# Shaping a nanobody against a UPF0033 domain

The starting design was a nanobody (VHH) of 119 residues that the model could not place reliably on its target, a UPF0033 domain-containing protein from Alteromonadales. All structures and binding outcomes here were computed, not measured, and should be read as predictions.

Target sequence: MVFIDLTAFRCPVPLVQVKLALKKLPADETLEVALLDNGSRRDVPAFLEKQGYGVECTQDDNTCLKLLISHVSHTL

Starting nanobody: EVKLVESGGGLVQPGGSLRLSCAASGFTIGMGKTGWYRQTPGKQRDLVADIYFTGSTNYGDSVKGRFTISRDNTKNTVYLQMNSLKPEDTAVYYCARPRIIKREGYEYWGQGTQVTVSS

A model of the two together, with the target as the first chain:
């Protein structure tokens, strides 16, 4: 598992960092990100959905949004 | 423990409607992706519809405009409203949570509910 804390950054930096991390993420690994900025809390999940990543929200409160992200298995 | 329980299947005439329910426990549907899949004998399970934790929805081509996926986060339940049903919609309908590749991210399926569209 790879974890990235992006809570110190504002849009568009968190989205750019998530994109870069996903390009390097092995197909069998997971990425966890923490987001705070309201723009990023909206835009990062929208990007992930559009691209078809597996996403689970593990925390959603006023301290952060945490997302667990994986490449989707083709064997559903 | 993650559990998905489908209900609402049955026999209906062509042009009729059914509403399927999927009650989830052991995970929060509002924090993940949950979907409906269907299978006829001898075929692969096909995506019918899914709903993302953001509320965004996706539909299989054969059901667009006829089926609507929705959820109720207070009941931890996902629904499939099926309108204008056709004989080719006859299948076992499964509620599922897609696999996440990590130790705790398992793929989960319900037991399925039969939908039969016949005169």
């Amino acid at each position: 598992m790879v974890f990235i804390d992006l809570t110190a950054f504002r849009c568009p930096v968190p989205l750019v960092q998530v994109k870069l991390a996903l390009k390097k993420l092995p197909a069998d690994e997971t990425l966890e990100v923490a987001l705070l900025d309201n723009g990023s809390r909206r835009d990062v999940p929208a990007f992930l959905e559009k691209q078809g990543y597996g996403v689970e929200c593990t925390q959603d409160d006023n301290t952060c949004l945490k997302l667990l992200i994986s490449h989707v298995s083709h064997t559903l | 423990e993650v559990k998905l329980v489908e209900s609402g299947g049955g026999l209906v005439q062509p042009g009729g409607s059914l509403r399927l329910s999927c009650a989830a426990s052991g995970f929060t549907i509002g924090m993940g992706k949950t979907g409906w899949y269907r299978q006829t004998p001898g075929k692969q399970r096909d995506l019918v519809a899914d709903i993302y934790f953001t509320g965004s929805t996706n539909y299989g081509d054969s059901v667009k405009g006829r089926f609507t996926i929705s959820r109720d986060n207070t009941k931890n339940t996902v629904y499939l409203q099926m309108n204008s049903l056709k004989p080719e919609d006859t299948a076992v309908y499964y509620c599922a949570r897609p696999r996440i590749i990590k130790r705790e991210g398992y793929e989960y399926w319900g037991q399925g509910t039969q939908v039969t569209v016949s005169s």

Residues are numbered sequentially along each chain, not by an antibody scheme, and belong to the nanobody unless marked as the target's. CDR1, CDR2 and CDR3 are its variable loops. Each mutant was made from, and compared with, the best design so far, called the template.

## CDR1 and CDR2 at the target's strand and helix

M31R, in CDR1, gave a better predicted binder and became the template. The nanobody now had a defined pose, in which R31 lay against target C57 and the two backbones shared a hydrogen bond. Methionine can make the same backbone bond, so arginine's advantage may have come from its positive charge near a target strand bearing the acidic E56 and D60.

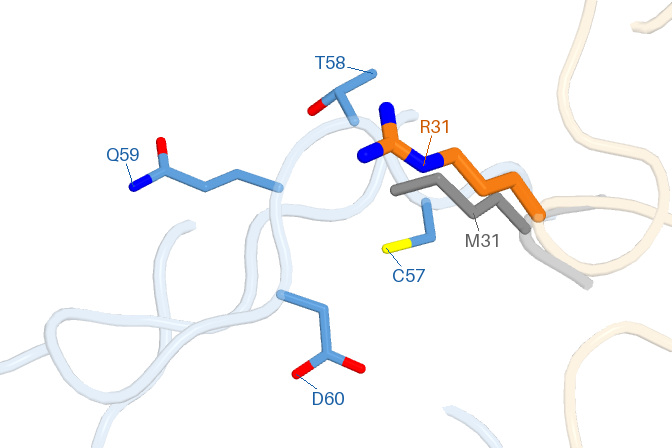
M31R beside target C57, T58, Q59 and D60, with the old side chain gray, the new one orange and target residues blue. Only one of the repeated predictions is pictured each time, with dashes for its possible hydrogen bonds; the discussion ignores those that don't recur across predictions.

Y52N, in CDR2, ranked worse than the template. Tyrosine had rested against E49 on the target's helix, whereas the smaller asparagine hardly reached it. The pose moved, and the backbones of F53 and T54 lost their hydrogen bonds to target E49. That glutamate gained a salt bridge with binder K33 but also came near the like charge of binder D50.

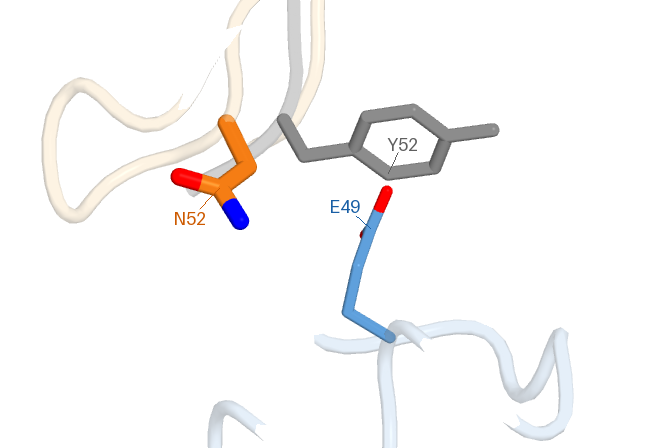
Y52N next to target E49.

G32A/R97F scored far below the template. G32 in CDR1 had grazed target V55, and R97 in CDR3 had formed a salt bridge with target E56; the mutant had no dependable pose. Either the lost charge or the added methyl group next to R31 could have been responsible.

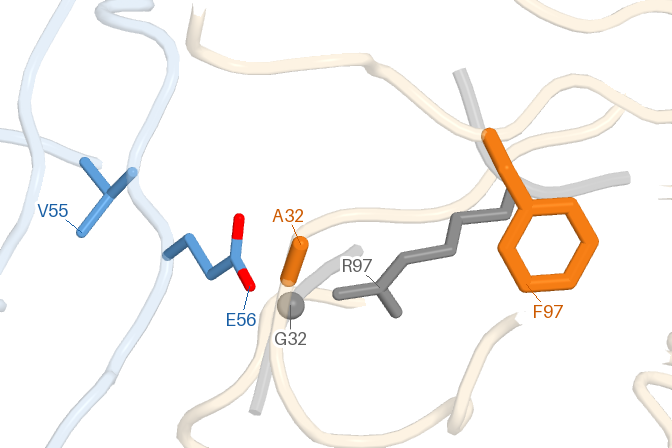
G32A/R97F with target V55 and E56.

With A96N/R97L in CDR3, the nanobody was less likely to bind, by the model. Position 96 made no lasting contact before or after, while leucine could not keep the salt bridge from R97 to target E56. The pose shifted, and R31 stopped packing against target C57. The missing charge was again a plausible cause, though it was not tested alone.

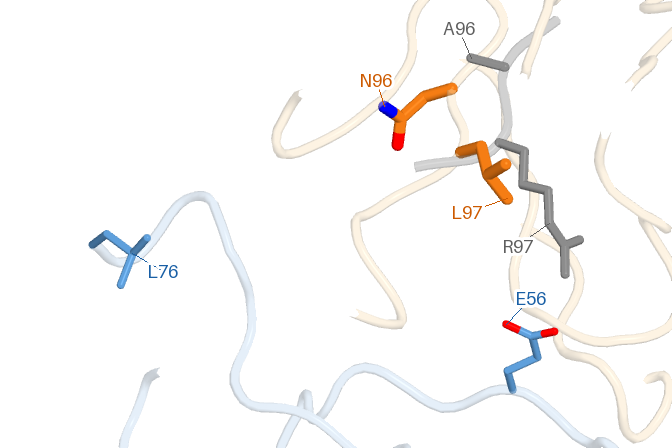
A96N/R97L with target E56 and L76.

R31K/R103S ranked about level with the template and was not kept. Lysine preserved both the backbone hydrogen bond and the packing at target C57, and position 103 in CDR3 only brushed target D28 in either form. This suggested that either long, positive side chain could serve at position 31.

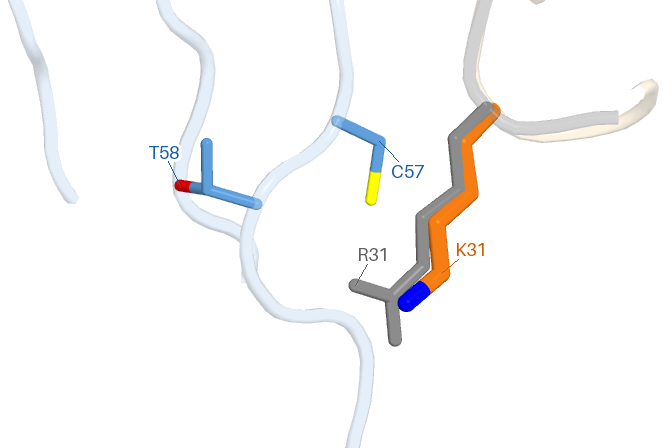
R31K beside target C57 and T58.

T54Y, in CDR2, made a poorer predicted binder. Threonine had fitted against target P45 and E49, hydrogen bonding to the glutamate through both backbone and side chain. With tyrosine, the model found no reliable placement. The ring was probably too large for this spot on the helix, and it holds its hydroxyl much farther from the backbone.

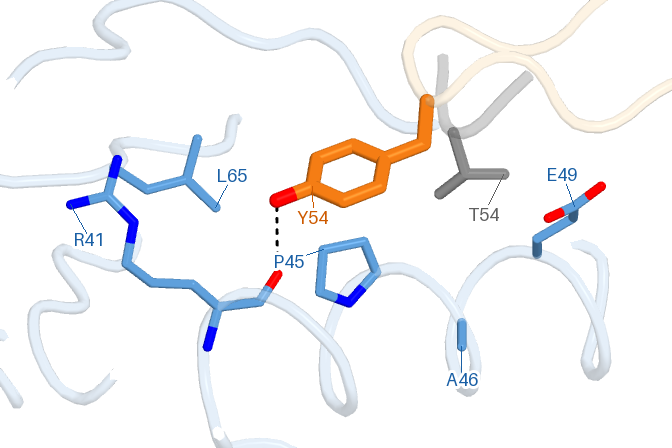
T54Y among target R41, P45, A46, E49 and L65.

## The target's helix and C-terminal tail

Y52T/E107D ranked far better and joined M31R in the template. Where tyrosine had only leaned on target E49, threonine also hydrogen bonded to it. In CDR3, D107 settled against target L76, which the longer glutamate had scarcely met. In the shifted pose, K33 hydrogen bonded to target S73 and the backbone of target H74, and framework Y37 to the backbone of target L76. This hold on the tail may explain the gain, which belonged to the pair of changes.

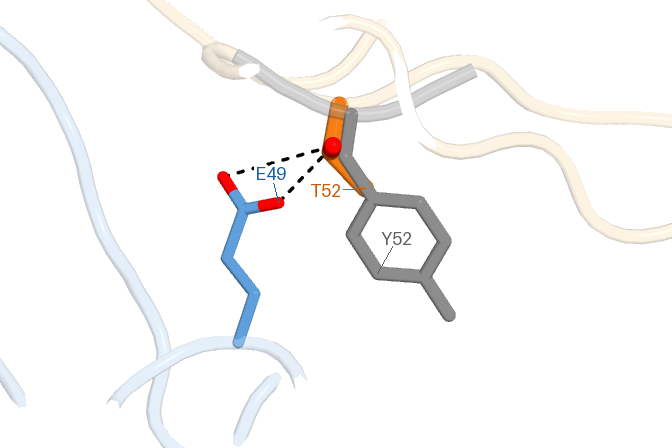
Y52T next to target E49.

G30S/R99Y scored below the new template. Position 30 in CDR1 had no stable contact either way, but tyrosine at 99 in CDR3 gave up a salt bridge with target E56 and made nothing in its place. The nanobody moved, and K33 and Y37 lost their hydrogen bonds to the target's tail, so the cost may have extended beyond the changed residues.

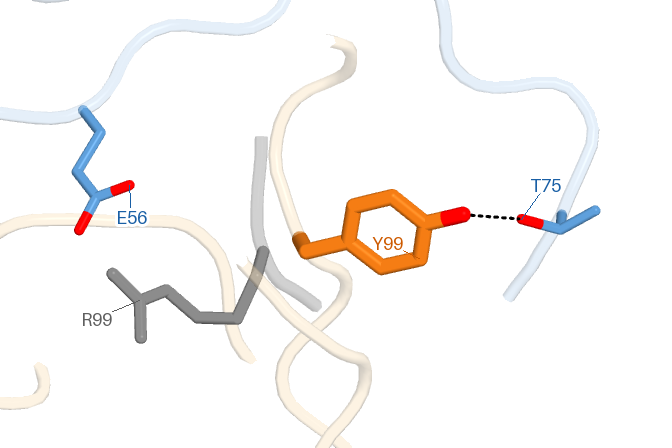
R99Y with target E56 and T75.

R31L was a far poorer predicted binder. R31 had by now added a hydrogen bond to the backbone of target T58 to its contacts with target C57. Leucine's side chain offers neither charge nor a hydrogen bond donor, and the pose became uncertain. As a single change, it showed that the side chain at 31 mattered in its own right.

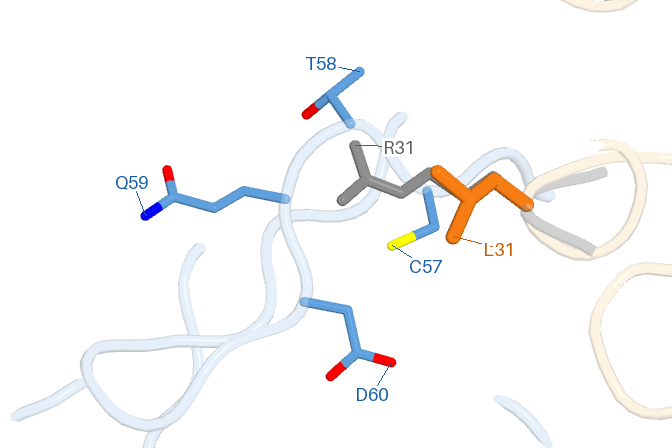
R31L beside target C57, T58, Q59 and D60.

The CDR2 pair D50P/S56R ranked worse. Arginine reached target E49 and K50, where serine had only skimmed the glutamate, and proline lost the aspartate's faint contact with target T75. Elsewhere, L47 came away from target T75, and D107 and W109 from target L76. New packing at the helix apparently did not repay the losses at the tail.

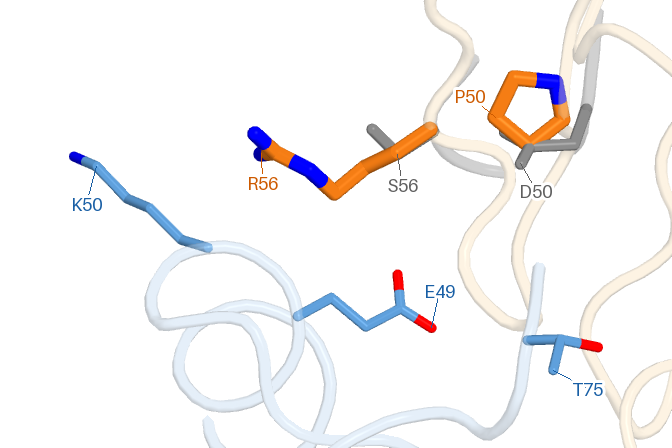
D50P/S56R with target E49, K50 and T75.

## CDR3 and the target's sheet and loops

I100V/I101S, in CDR3, scored above the template and was carried forward. I100 had lain across target G54, V55, E56, L68 and S70. The smaller valine kept the packing with target E56, L68 and S70, and its backbone gained hydrogen bonds to target S70 and H74. Position 101 stayed at the fringe of the interface. Less bulk may have let the loop's backbone approach more closely, although neither change was isolated.

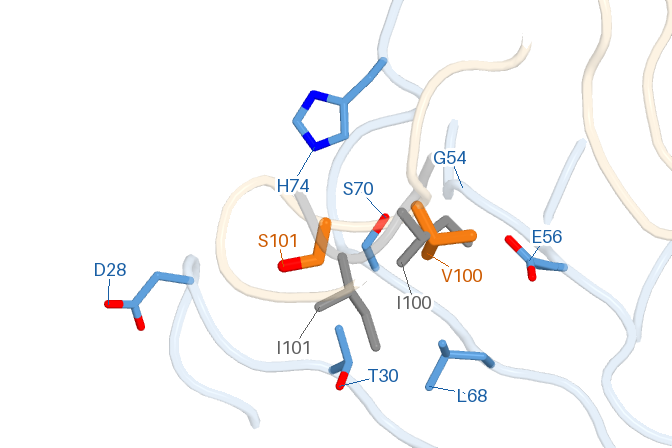
I100V/I101S among target D28, T30, G54, E56, L68, S70 and H74.

T52Q/R99S left the ranking essentially unchanged, so the template stood. Glutamine still lay against target E49 but lacked threonine's hydrogen bond. R99, by then only grazing target H74, had little contact to lose. The K33 bonds to the tail and Y37 packing with target T75 disappeared, perhaps offset by new contacts from F53, S56 and R97 to target V55, E49 and E56, respectively.

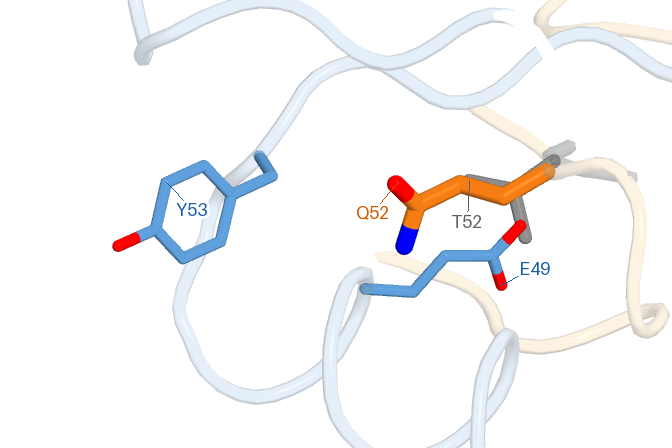
T52Q with target E49 and Y53.

By the model, R103N was about as likely to bind as the template, and it was set aside. Arginine had packed against target D28 and formed salt bridges with target D28 and E29; asparagine instead hydrogen bonded to the backbone of target D28. Salt bridges exposed to water often contribute little, which may have been the case on this loop.

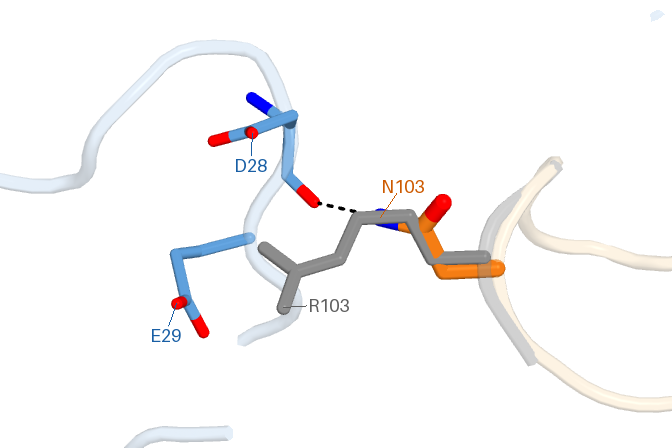
R103N beside target D28 and E29.

E104L scored on a par with the template and was not adopted. Glutamate at this CDR3 position had no persistent partner, while leucine rested on target L68. R99 and the V100 backbone gained interactions with target E56, and K102 left target H74. The added contacts brought no clear predicted benefit.

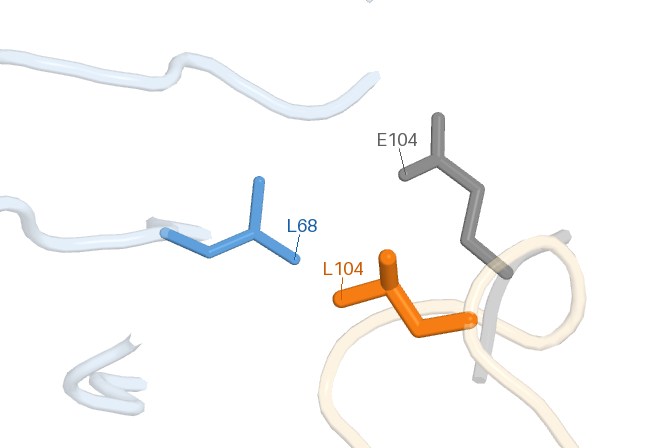
E104L near target L68, with the old binder laid onto the new pose.

## Across the strand, helix and tail

R31I ranked far worse than the template. Isoleucine kept the backbone hydrogen bond with target C57 but lost arginine's packing there and its bond to the backbone of target T58. K33 and Y37 also lost contacts with the tail, although R97 gained a salt bridge with target E56. Backbone pairing alone seemed insufficient at position 31.

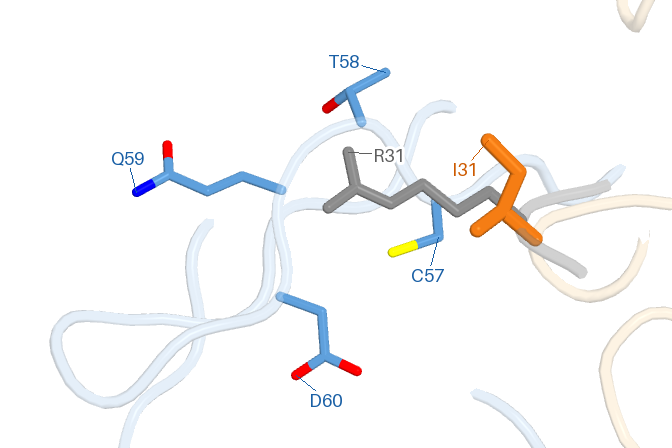
R31I beside target C57, T58, Q59 and D60.

E104D was neither a better nor a poorer predicted binder, and the template kept E104. Neither acid made a lasting contact with the target, so shortening the side chain while keeping its charge presumably disturbed little.

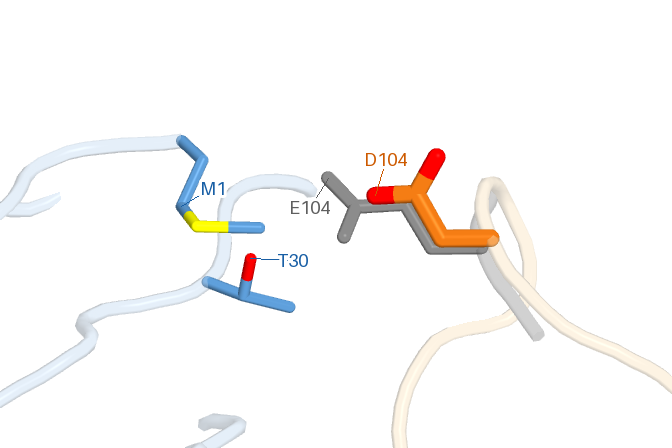
E104D with target M1 and T30.

T52Y/S56H made the nanobody far less likely to bind, by the model. Tyrosine touched target E49 without threonine's hydrogen bond, and histidine lost serine's slight contact with the same residue. The hydrogen bonds from K33 and Y37 to the tail vanished, while R97 paired with target E56. The result fitted a preference for threonine over tyrosine at 52, but H56 may have shared the blame.

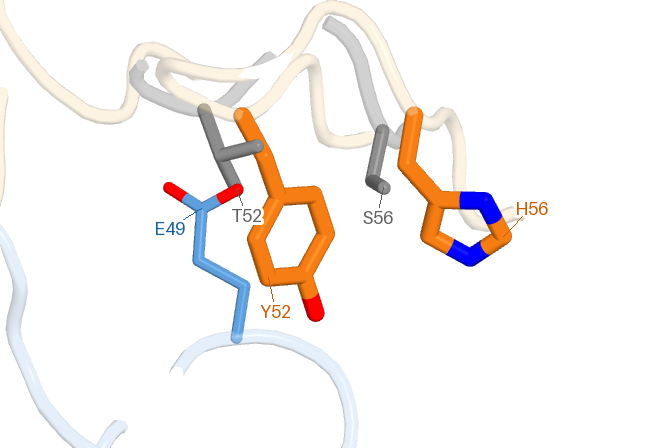
T52Y/S56H around target E49.

S56K/A96W scored below the template. Lysine, like serine, made only glancing contact with target E49. Alanine had just reached target L76, whereas tryptophan found no stable partner. Y37 lost its hold on target T75 and the backbone of target L76, and K33 its bond to target S73, suggesting that the bulky ring disturbed the tail's seat.

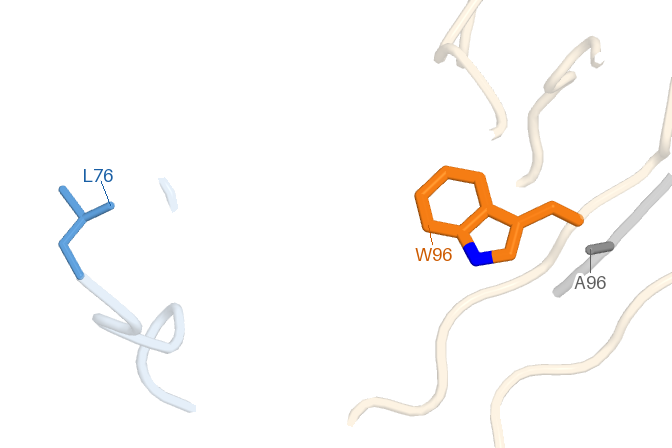
A96W near target L76.

R31L/R103H ranked far worse. Leucine retained the contacts with target C57 but not the bond to target T58, and histidine lost the salt bridges to target D28 and E29. K33 and Y37 shed tail contacts, and new salt bridges from R97 and R99 to target E56 did not compensate. Since R31L alone had been very costly and other changes at 103 were tolerated, leucine was the likelier cause.

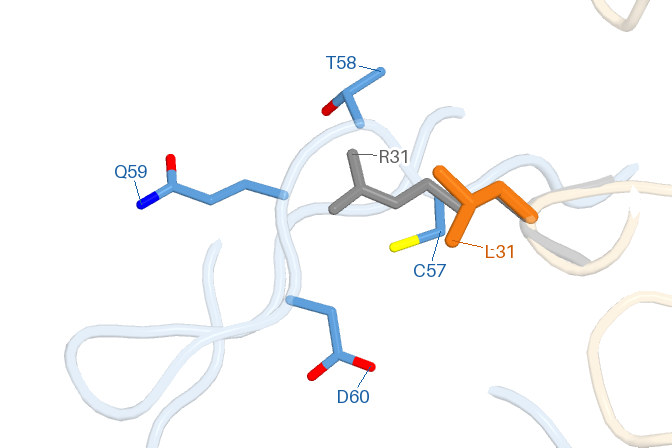
R31L with target C57, T58, Q59 and D60.

## The whole interface

The best design overall was M31R/Y52T/I100V/I101S/E107D. It ranked far better than the starting nanobody, and its interface was predicted with confidence.

Final nanobody: EVKLVESGGGLVQPGGSLRLSCAASGFTIGRGKTGWYRQTPGKQRDLVADITFTGSTNYGDSVKGRFTISRDNTKNTVYLQMNSLKPEDTAVYYCARPRVSKREGYDYWGQGTQVTVSS

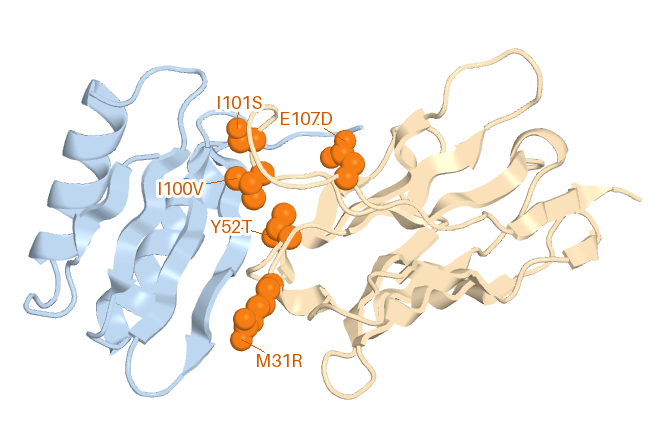
The final complex, with the target pale blue, the binder pale orange and side chains that differ from the start as orange spheres.

At the target's strand around C57 and T58, the predictions favored a long, positive side chain at binder position 31. Arginine served, and lysine appeared comparable in a double mutant. Methionine ranked lower, and leucine and isoleucine far lower.

At the helix, they favored small hydroxyl-bearing residues, T52 and T54, hydrogen bonding to target E49, with the aromatic F53 between them against target P45, C57 and L67. Glutamine was tolerated at 52 in a double mutant, while asparagine there and tyrosine at either 52 or 54 went with poorer rankings.

At the tail, the favored design offered hydrogen bonds from K33 and Y37, and a packing surface built from Y37, L47, P98, D107 and W109. The compact V100 linked this region to the target's sheet. Many poorer mutants loosened the tail, including those with proline at 50 or tryptophan at 96, although one mutant lost part of that hold without penalty.

Positions 103 and 104 accepted varied side chains, whereas double mutants with hydrophobic or aromatic replacements for R97 or R99 ranked worse on earlier templates. Overall, the predictions favored holding strand, helix and tail at once, and avoiding hydrophobic residues at 31 and added bulk at 54 or 96.